A binder at this site has to cover nonpolar side chains while satisfying the polar groups crowded around them. The target, a DNA-binding helix-turn-helix protein from Enterobacterales, presents two helical leucines among asparagines, acidic side chains and exposed backbone. Burying such polar groups costs them their water, so a binder must offer something in return. All structures and binding outcomes here were computed, not measured.

The target sequence was: MWISHLLTLCKIIIKEGIMIPKRLKYARISNGYTQEQLAELVGIQGANSSSRLSSYEVGRTEPPFSLVVKIANLLDYPEYYFYTIDDDLASDLLEMHRNRTNPTKNKFYSSVIEEKKLSKKVDEAKRLAIEIIDCLNK

The starting binder, a nanobody numbered sequentially along its chain, was: QVQLQESGGGLVQAGGSLRLSCAVSGILVSDAQMYWYRQAPGKQRELVAIINRSGIPFYADSAKGRFTISRDNTKNTVYLQMDNLKPEDTAVYYCNAKYEGVHYWGQGTQVTVSS

Predicted complex (target, then binder):
């Protein structure tokens, strides 16, 4: 019942998620790429390659997951960033990814999130993030 | 202090090969996204190749199939192997490291391809 529903939602979030268009736009601009440059580097082919990327960034069409993985690798972003609805959680996940070479700063995501600063917003997001991460690891 | 030093440029005939090196100090190349750019006289600087922190390469269309970016973490050095060189490859080649959101540039090395 409730547990089965939560497991179904976990599967939907992981497997069947719709890419969040603003995440792609933010990541591209933050890395200093034009739409044309990004398309070239990740191998989007055809006369409409820049227009296709623009369509993904405004949510007109859904990019294949394999393309999102290529983009994530190019931009040094975790692929799950692009499927995270909550803005604060997406920012935290990106920060954890960037600090992954420092085990003290990145020790299992709890110490990066300061509970006193984010206590109201973070209780819901942190619990959801931990449950999603636990689901992915089991 | 992060420093990048390019070497391996020179004069080569069309169809020839060169290997550029970028020796890095002050950071580990494995902690940075590494780039090769080039700038021909009178043209804008253009991206040639990227190697990300995981070692995955990406190429501009002008470089695909002819150029190979690689790195040696023990020597803290990034390479650009350039094969089947053409006169239009004539440019100053620059190494760049993106580390913690900041870009660091080398001084460049001249590559000249004669016809």
């Amino acid at each position: 019942m409730w547990i089965s529903h939560l497991l179904t939602l976990c599967k939907i979030i992981i497997k069947e998620g719709i890419m969040i268009p603003k995440r792609l736009k933010y990541a591209r601009i933050s890395n200093g790429y034009t739409q044309e440059q990004l398309a070239e580097l990740v191998g989007i082919q055809g006369a409409n390659s820049s227009s296709r990327l623009s369509s993904y960034e405004v949510g007109r069409t859904e990019p294949p997951f394999s393309l999102v993985v290529k983009i994530a690798n190019l931009l040094d972003y975790p692929e799950y960033y692009f499927y995270t609805i909550d803005d604060d959680l997406a920012s935290d996940l990106l920060e954890m990814h960037r600090n992954r070479t420092n085990p003290t700063k990145n020790k299992f995501y709890s110490s990066v999130i300061e509970e006193k600063k984010l206590s109201k917003k973070v209780d819901e997001a942190k619990r959801l993030a931990i449950e999603i991460i636990d689901c992915l690891n089991k | 202090q992060v420093q990048l030093q390019e070497s391996g440029g020179g004069l080569v005939q069309a169809g020839g090969s060169l290997r550029l090196s970028c020796a890095v100090s002050g950071i580990l190349v494995s902690d940075a996204q590494m780039y090769w750019y080039r700038q021909a006289p009178g043209k804008q600087r253009e991206l040639v190749a990227i190697i990300n922190r995981s070692g995955i390469p990406f190429y501009a269309d002008s470089a695909k199939g002819r150029f190979t970016i690689s790195r040696d973490n023990t020597k803290n050095t990034v390479y650009l192997q350039m094969d089947n060189l053409k006169p239009e490859d004539t440019a100053v080649y620059y190494c760049n490291a993106k580390y913690e959101g900041v870009h660091y540039w080398g001084q460049g090395t001249q590559v000249t391809v004669s016809s």

Each mutant was compared with the parent, meaning the best design up to that point.

The first mutant changed binder arginine 53 to glutamine, in CDR2, and predicted binding weakened. Arg53 had formed a salt bridge with target Asp76, despite lying near the like-charged target Arg100. Neutral glutamine cannot form that bridge, and the mutant had no reliable pose in which to examine its contacts.

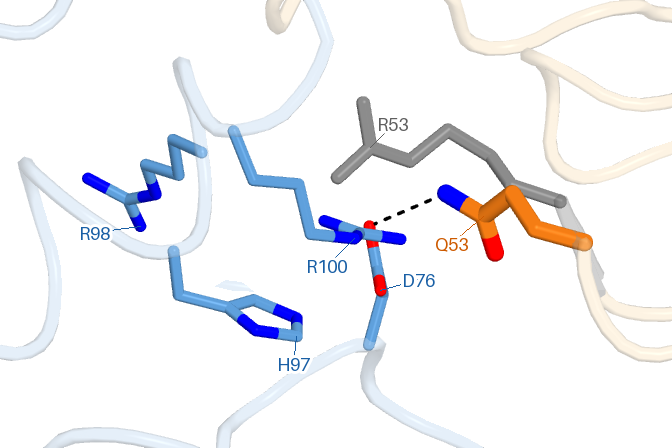
Arginine 53 to glutamine near target Asp76 and Arg100, with the old side chain gray, the new one orange and target residues blue. Each close-up shows one of several predicted models, with close polar atoms joined by dashes; some don't hold up in repeat predictions, and the text doesn't count them.

Changing arginine 53 to leucine was also predicted to make binding weaker. Leucine rested against target Asp76 but offered its carboxylate no polar partner. The lost salt bridge apparently mattered more than any relief from repulsion by target Arg100.

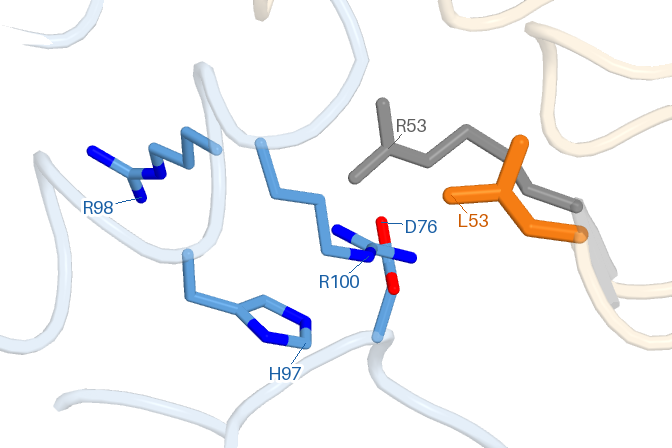
Arginine 53 to leucine, with target Asp76, His97, Arg98 and Arg100.

With phenylalanine 58 to tryptophan, in CDR2, the modelled association was strongly disfavored. Phe58 had packed against target Asn73 and Leu74. The mutant could not be placed with confidence, perhaps because the larger indole did not fit that space.

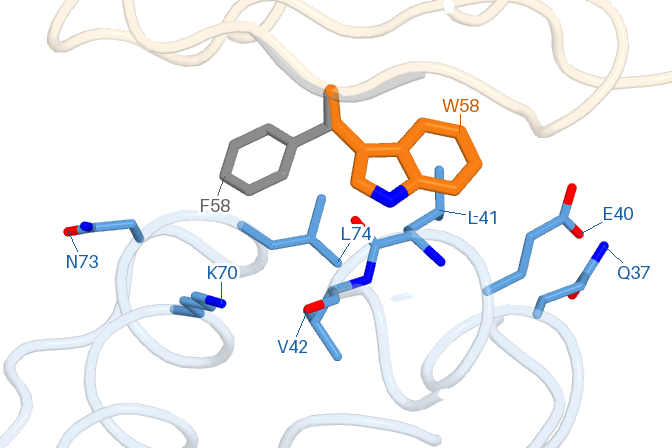
Phenylalanine 58 to tryptophan, laid onto the parent's pose by target Leu41, Asn73 and Leu74.

Phenylalanine 58 to leucine together with tyrosine 59 to tryptophan was predicted to be highly detrimental. No dependable pose emerged. Since binder Tyr59 had only grazed target Glu40 and Leu41, losing the flat Phe58 ring was the likelier cause, though the pair left that unproven.

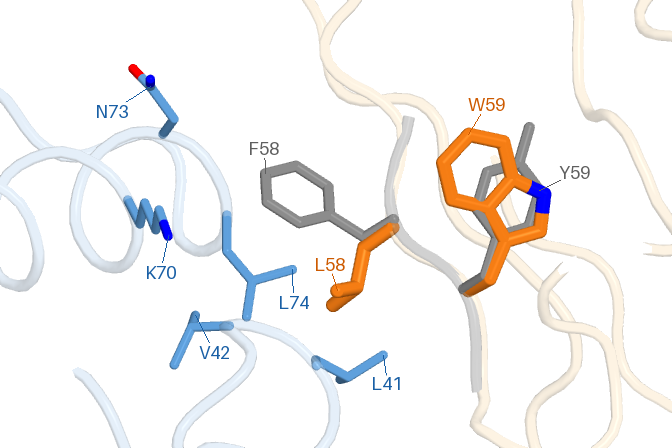
Phenylalanine 58 to leucine and tyrosine 59 to tryptophan, laid onto the parent's pose near target Leu41, Asn73 and Leu74.

For valine 102 to glutamate with histidine 103 to arginine, in CDR3, predicted binding was essentially unchanged. Neither position held a consistent target contact before or after, so the new charges presumably found no partners. The parent was retained.

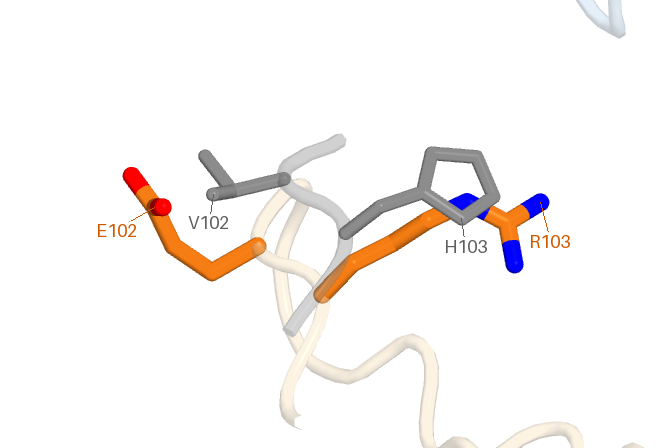
Valine 102 to glutamate and histidine 103 to arginine, with no target residue near enough to draw.

Phenylalanine 58 to aspartate plus tyrosine 59 to leucine was expected to make binding much weaker. The complex had no trustworthy pose. A carboxylate would be a poor substitute for a ring against target Leu74, although the second replacement may have contributed.

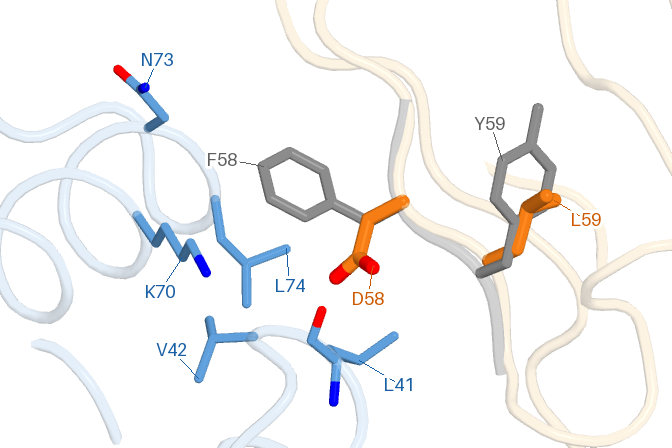
Phenylalanine 58 to aspartate and tyrosine 59 to leucine, laid onto the parent's pose beside target Leu41, Asn73 and Leu74.

For the mutant carrying asparagine 52 to glutamine and arginine 53 to lysine, association was strongly disfavored in the prediction. Binder Asn52, in CDR2, had hydrogen-bonded to the backbone of target Asn73, next to the Arg53 salt bridge. The replacements kept the amide and the charge, yet the pose became uncertain, suggesting that side-chain length or shape mattered at one or both positions.

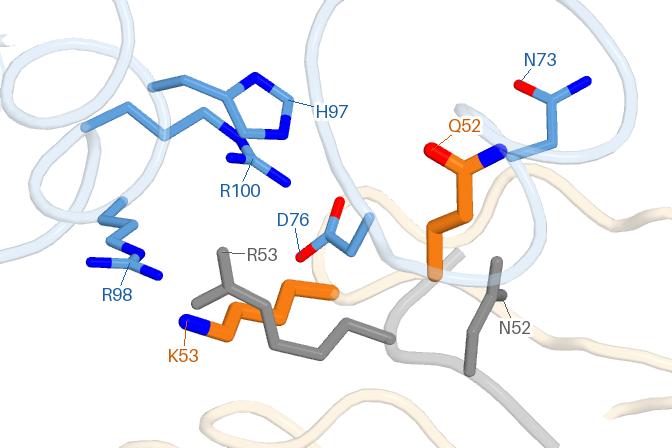
Asparagine 52 to glutamine and arginine 53 to lysine, near target Asn73, Asp76 and Arg100.

The computed verdict on lysine 98 to asparagine, in CDR3, was detrimental. Binder Lys98 had hydrogen-bonded to target Asn31. Asparagine kept no stable contact, probably because it was too short to span the gap.

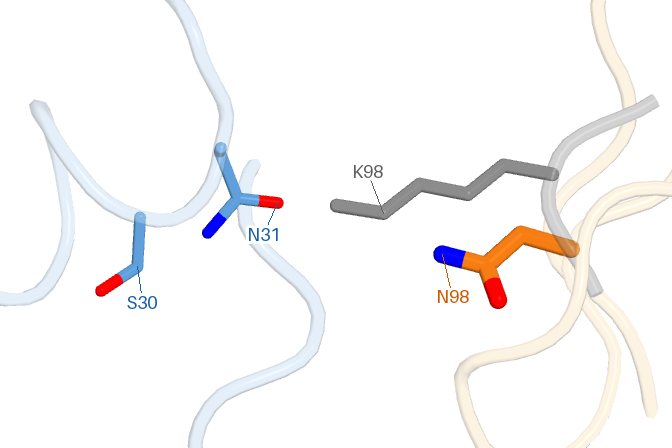
Lysine 98 to asparagine, with target Ser30 and Asn31.

With arginine 53 to tryptophan and tyrosine 59 to tryptophan, predicted binding weakened. Trp53 hydrogen-bonded to target Asp76 and lay against Asp76, His97 and Arg100, while Trp59 remained as peripheral as the tyrosine. Added packing seemed not to repay the lost ion pair, in keeping with the other neutral residues tried at position 53.

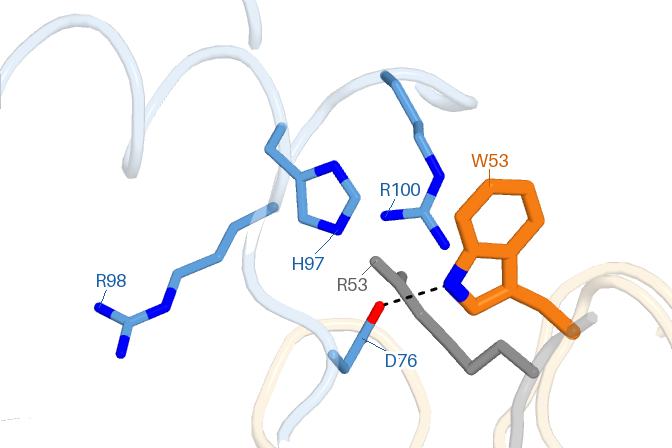
Arginine 53 to tryptophan, with target Asp76, His97 and Arg100.

On the prediction for asparagine 52 to tyrosine, binding would be much weaker. No confident placement was found. A bulky ring probably could not reproduce the small amide's hydrogen bond to the target Asn73 backbone.

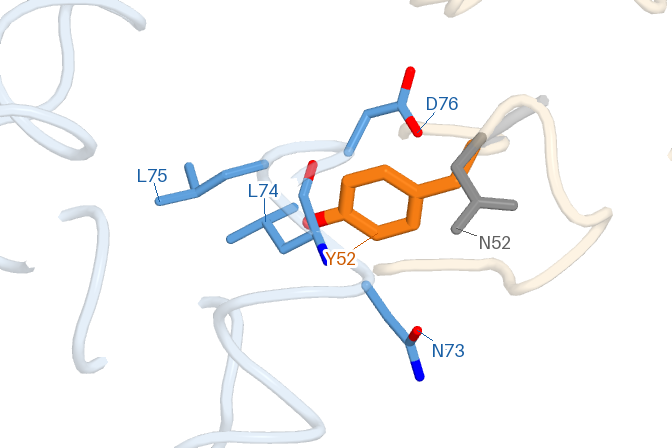
Asparagine 52 to tyrosine, laid onto the parent's pose by target Asn73, Leu74 and Asp76.

For glutamine 33 to tyrosine, in CDR1, the modelled association was favored over the parent's. Gln33 had hydrogen-bonded to the backbone of target Leu74. The tyrosine bonded to the Asn73 backbone instead and packed against Asn73, Leu74 and Asp76, while binder Phe58 gained contact with target Leu41. Adding a broad ring while still satisfying the backbone plausibly explained the gain. This mutant became the parent.

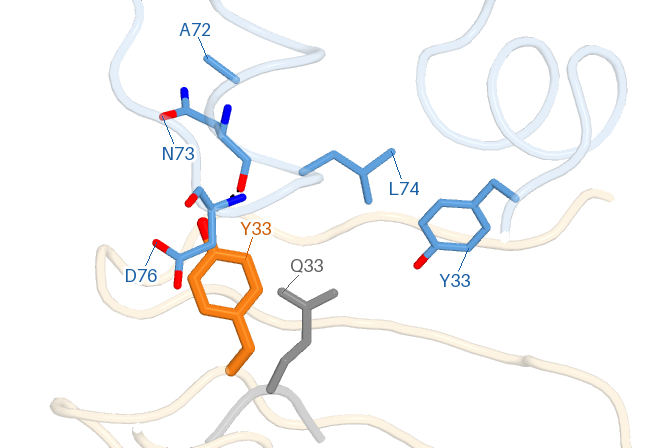
Glutamine 33 to tyrosine, with target Ala72, Asn73, Leu74 and Asp76.

Changing the binder's tyrosine 33 to threonine was predicted to be detrimental. The backbone hydrogen bond and ring packing gave way to a faint contact with target Asp76. A hydroxyl on so short a side chain apparently lacked the reach.

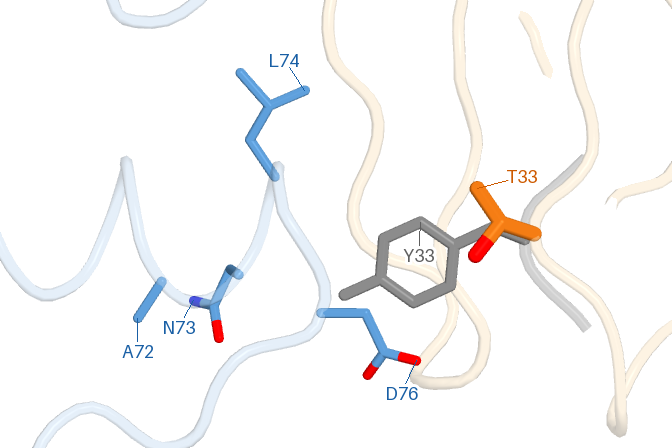
Tyrosine 33 to threonine, near target Asn73, Leu74 and Asp76.

With asparagine 52 to aspartate and phenylalanine 58 to tyrosine, predicted binding weakened greatly. The pose was again unreliable. Aspartate cannot donate a hydrogen bond as Asn52 may have done to the target Asn73 backbone, and tyrosine added a hydroxyl to a ring that had met target Leu41, Asn73 and Leu74. Either could have been responsible.

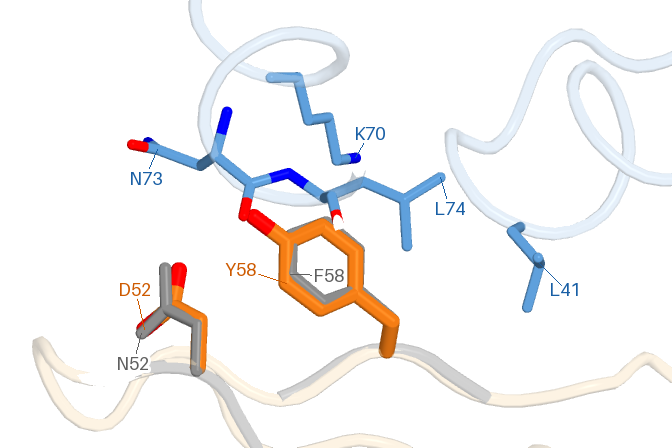
Asparagine 52 to aspartate and phenylalanine 58 to tyrosine, laid onto the parent's pose near target Leu41, Asn73 and Leu74.

Aspartate 31 to tryptophan, in CDR1, with tyrosine 59 to phenylalanine was predicted to make binding stronger. Binder Asp31 had made no lasting contact, whereas Trp31 packed on target Pro103, whose ring suits an aromatic face. Phe59 still only brushed target Glu40 and Leu41. The contacts pointed to the tryptophan, but neither replacement was tested alone, and both passed into the new parent.

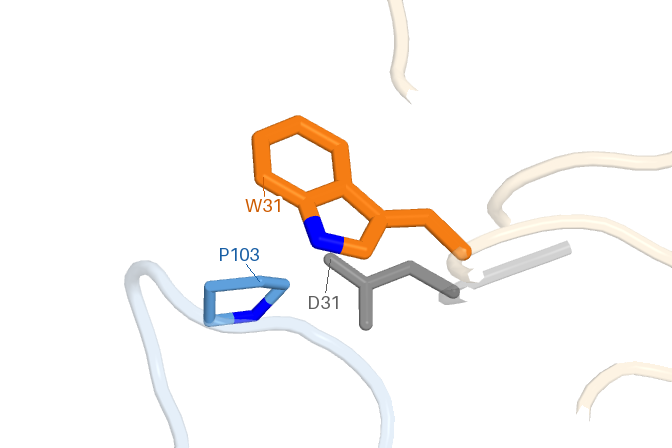
Aspartate 31 to tryptophan, with target Pro103.

For histidine 103 to arginine alone, computed association was on par with the parent's. Neither side chain engaged the target consistently. Binder Tyr33 lost its packing on target Leu74, with no clear effect on the outcome, and the parent stayed.

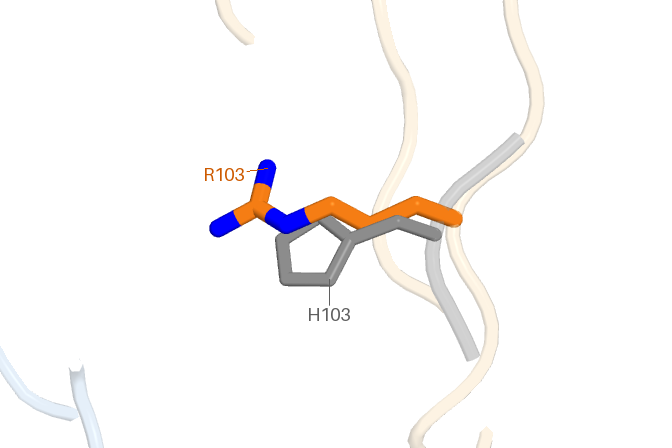
Histidine 103 to arginine, with no target residue close enough to show.

Glutamate 100 to aspartate, in CDR3, combined with histidine 103 to arginine was predicted to be beneficial. Binder Glu100 had hydrogen-bonded to and packed against target Asn102. Asp100 kept both contacts and added a salt bridge with target Lys105, while Arg103 still had no steady partner. Since the arginine alone had made little difference to this parent, the shorter acid probably supplied the gain. Both were kept.

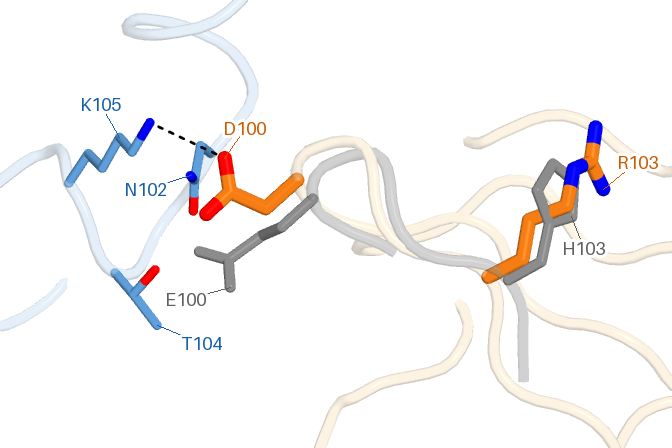
Glutamate 100 to aspartate and histidine 103 to arginine, with target Asn102, Thr104 and Lys105.

That mutant was the best design overall, carrying Trp31, Tyr33, Phe59, Asp100 and Arg103. Its interface was modelled confidently, and its predicted binding was far better than the starting design's.

Its sequence was: QVQLQESGGGLVQAGGSLRLSCAVSGILVSWAYMYWYRQAPGKQRELVAIINRSGIPFFADSAKGRFTISRDNTKNTVYLQMDNLKPEDTAVYYCNAKYDGVRYWGQGTQVTVSS

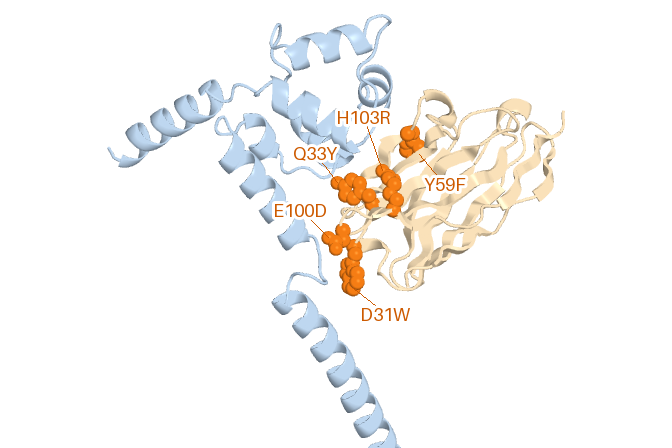
The final complex, with the target pale blue, the binder pale orange and side chains differing from the start as orange spheres.

The predictions favored keeping the CDR2 core: a small amide at binder position 52 for the target Asn73 backbone, arginine at 53 for Asp76 and Thr101, and phenylalanine at 58 against Leu41, Asn73 and Leu74. Every mutant that altered these fared worse, though several carried two replacements. Tyrosine at binder position 33 was preferred to glutamine or threonine, supplying both packing and a backbone hydrogen bond.

Farther out, the best models placed binder Trp31 against target Pro103, Tyr109 and Ile113, and binder Asp100 by target Asn102 and Lys105. Several binder residues contributed contacts but were never varied: Tyr99 on the target's Asn102 to Thr104 loop, Leu47 and Ile50 on Leu41, Ile56 on Asn73, and Asp61 and Lys64 at Glu40. Binder Lys98 was preferred to asparagine early on, although its bond to target Asn31 was not among the final contacts.

The predictions argued against larger rings at binder positions 52 and 58, a neutral residue at 53 and a short one at 33. New charges at 102 and 103, away from the target, offered no evident benefit. What they favored was aromatic packing with hydrogen bonds and salt bridges of the proper reach.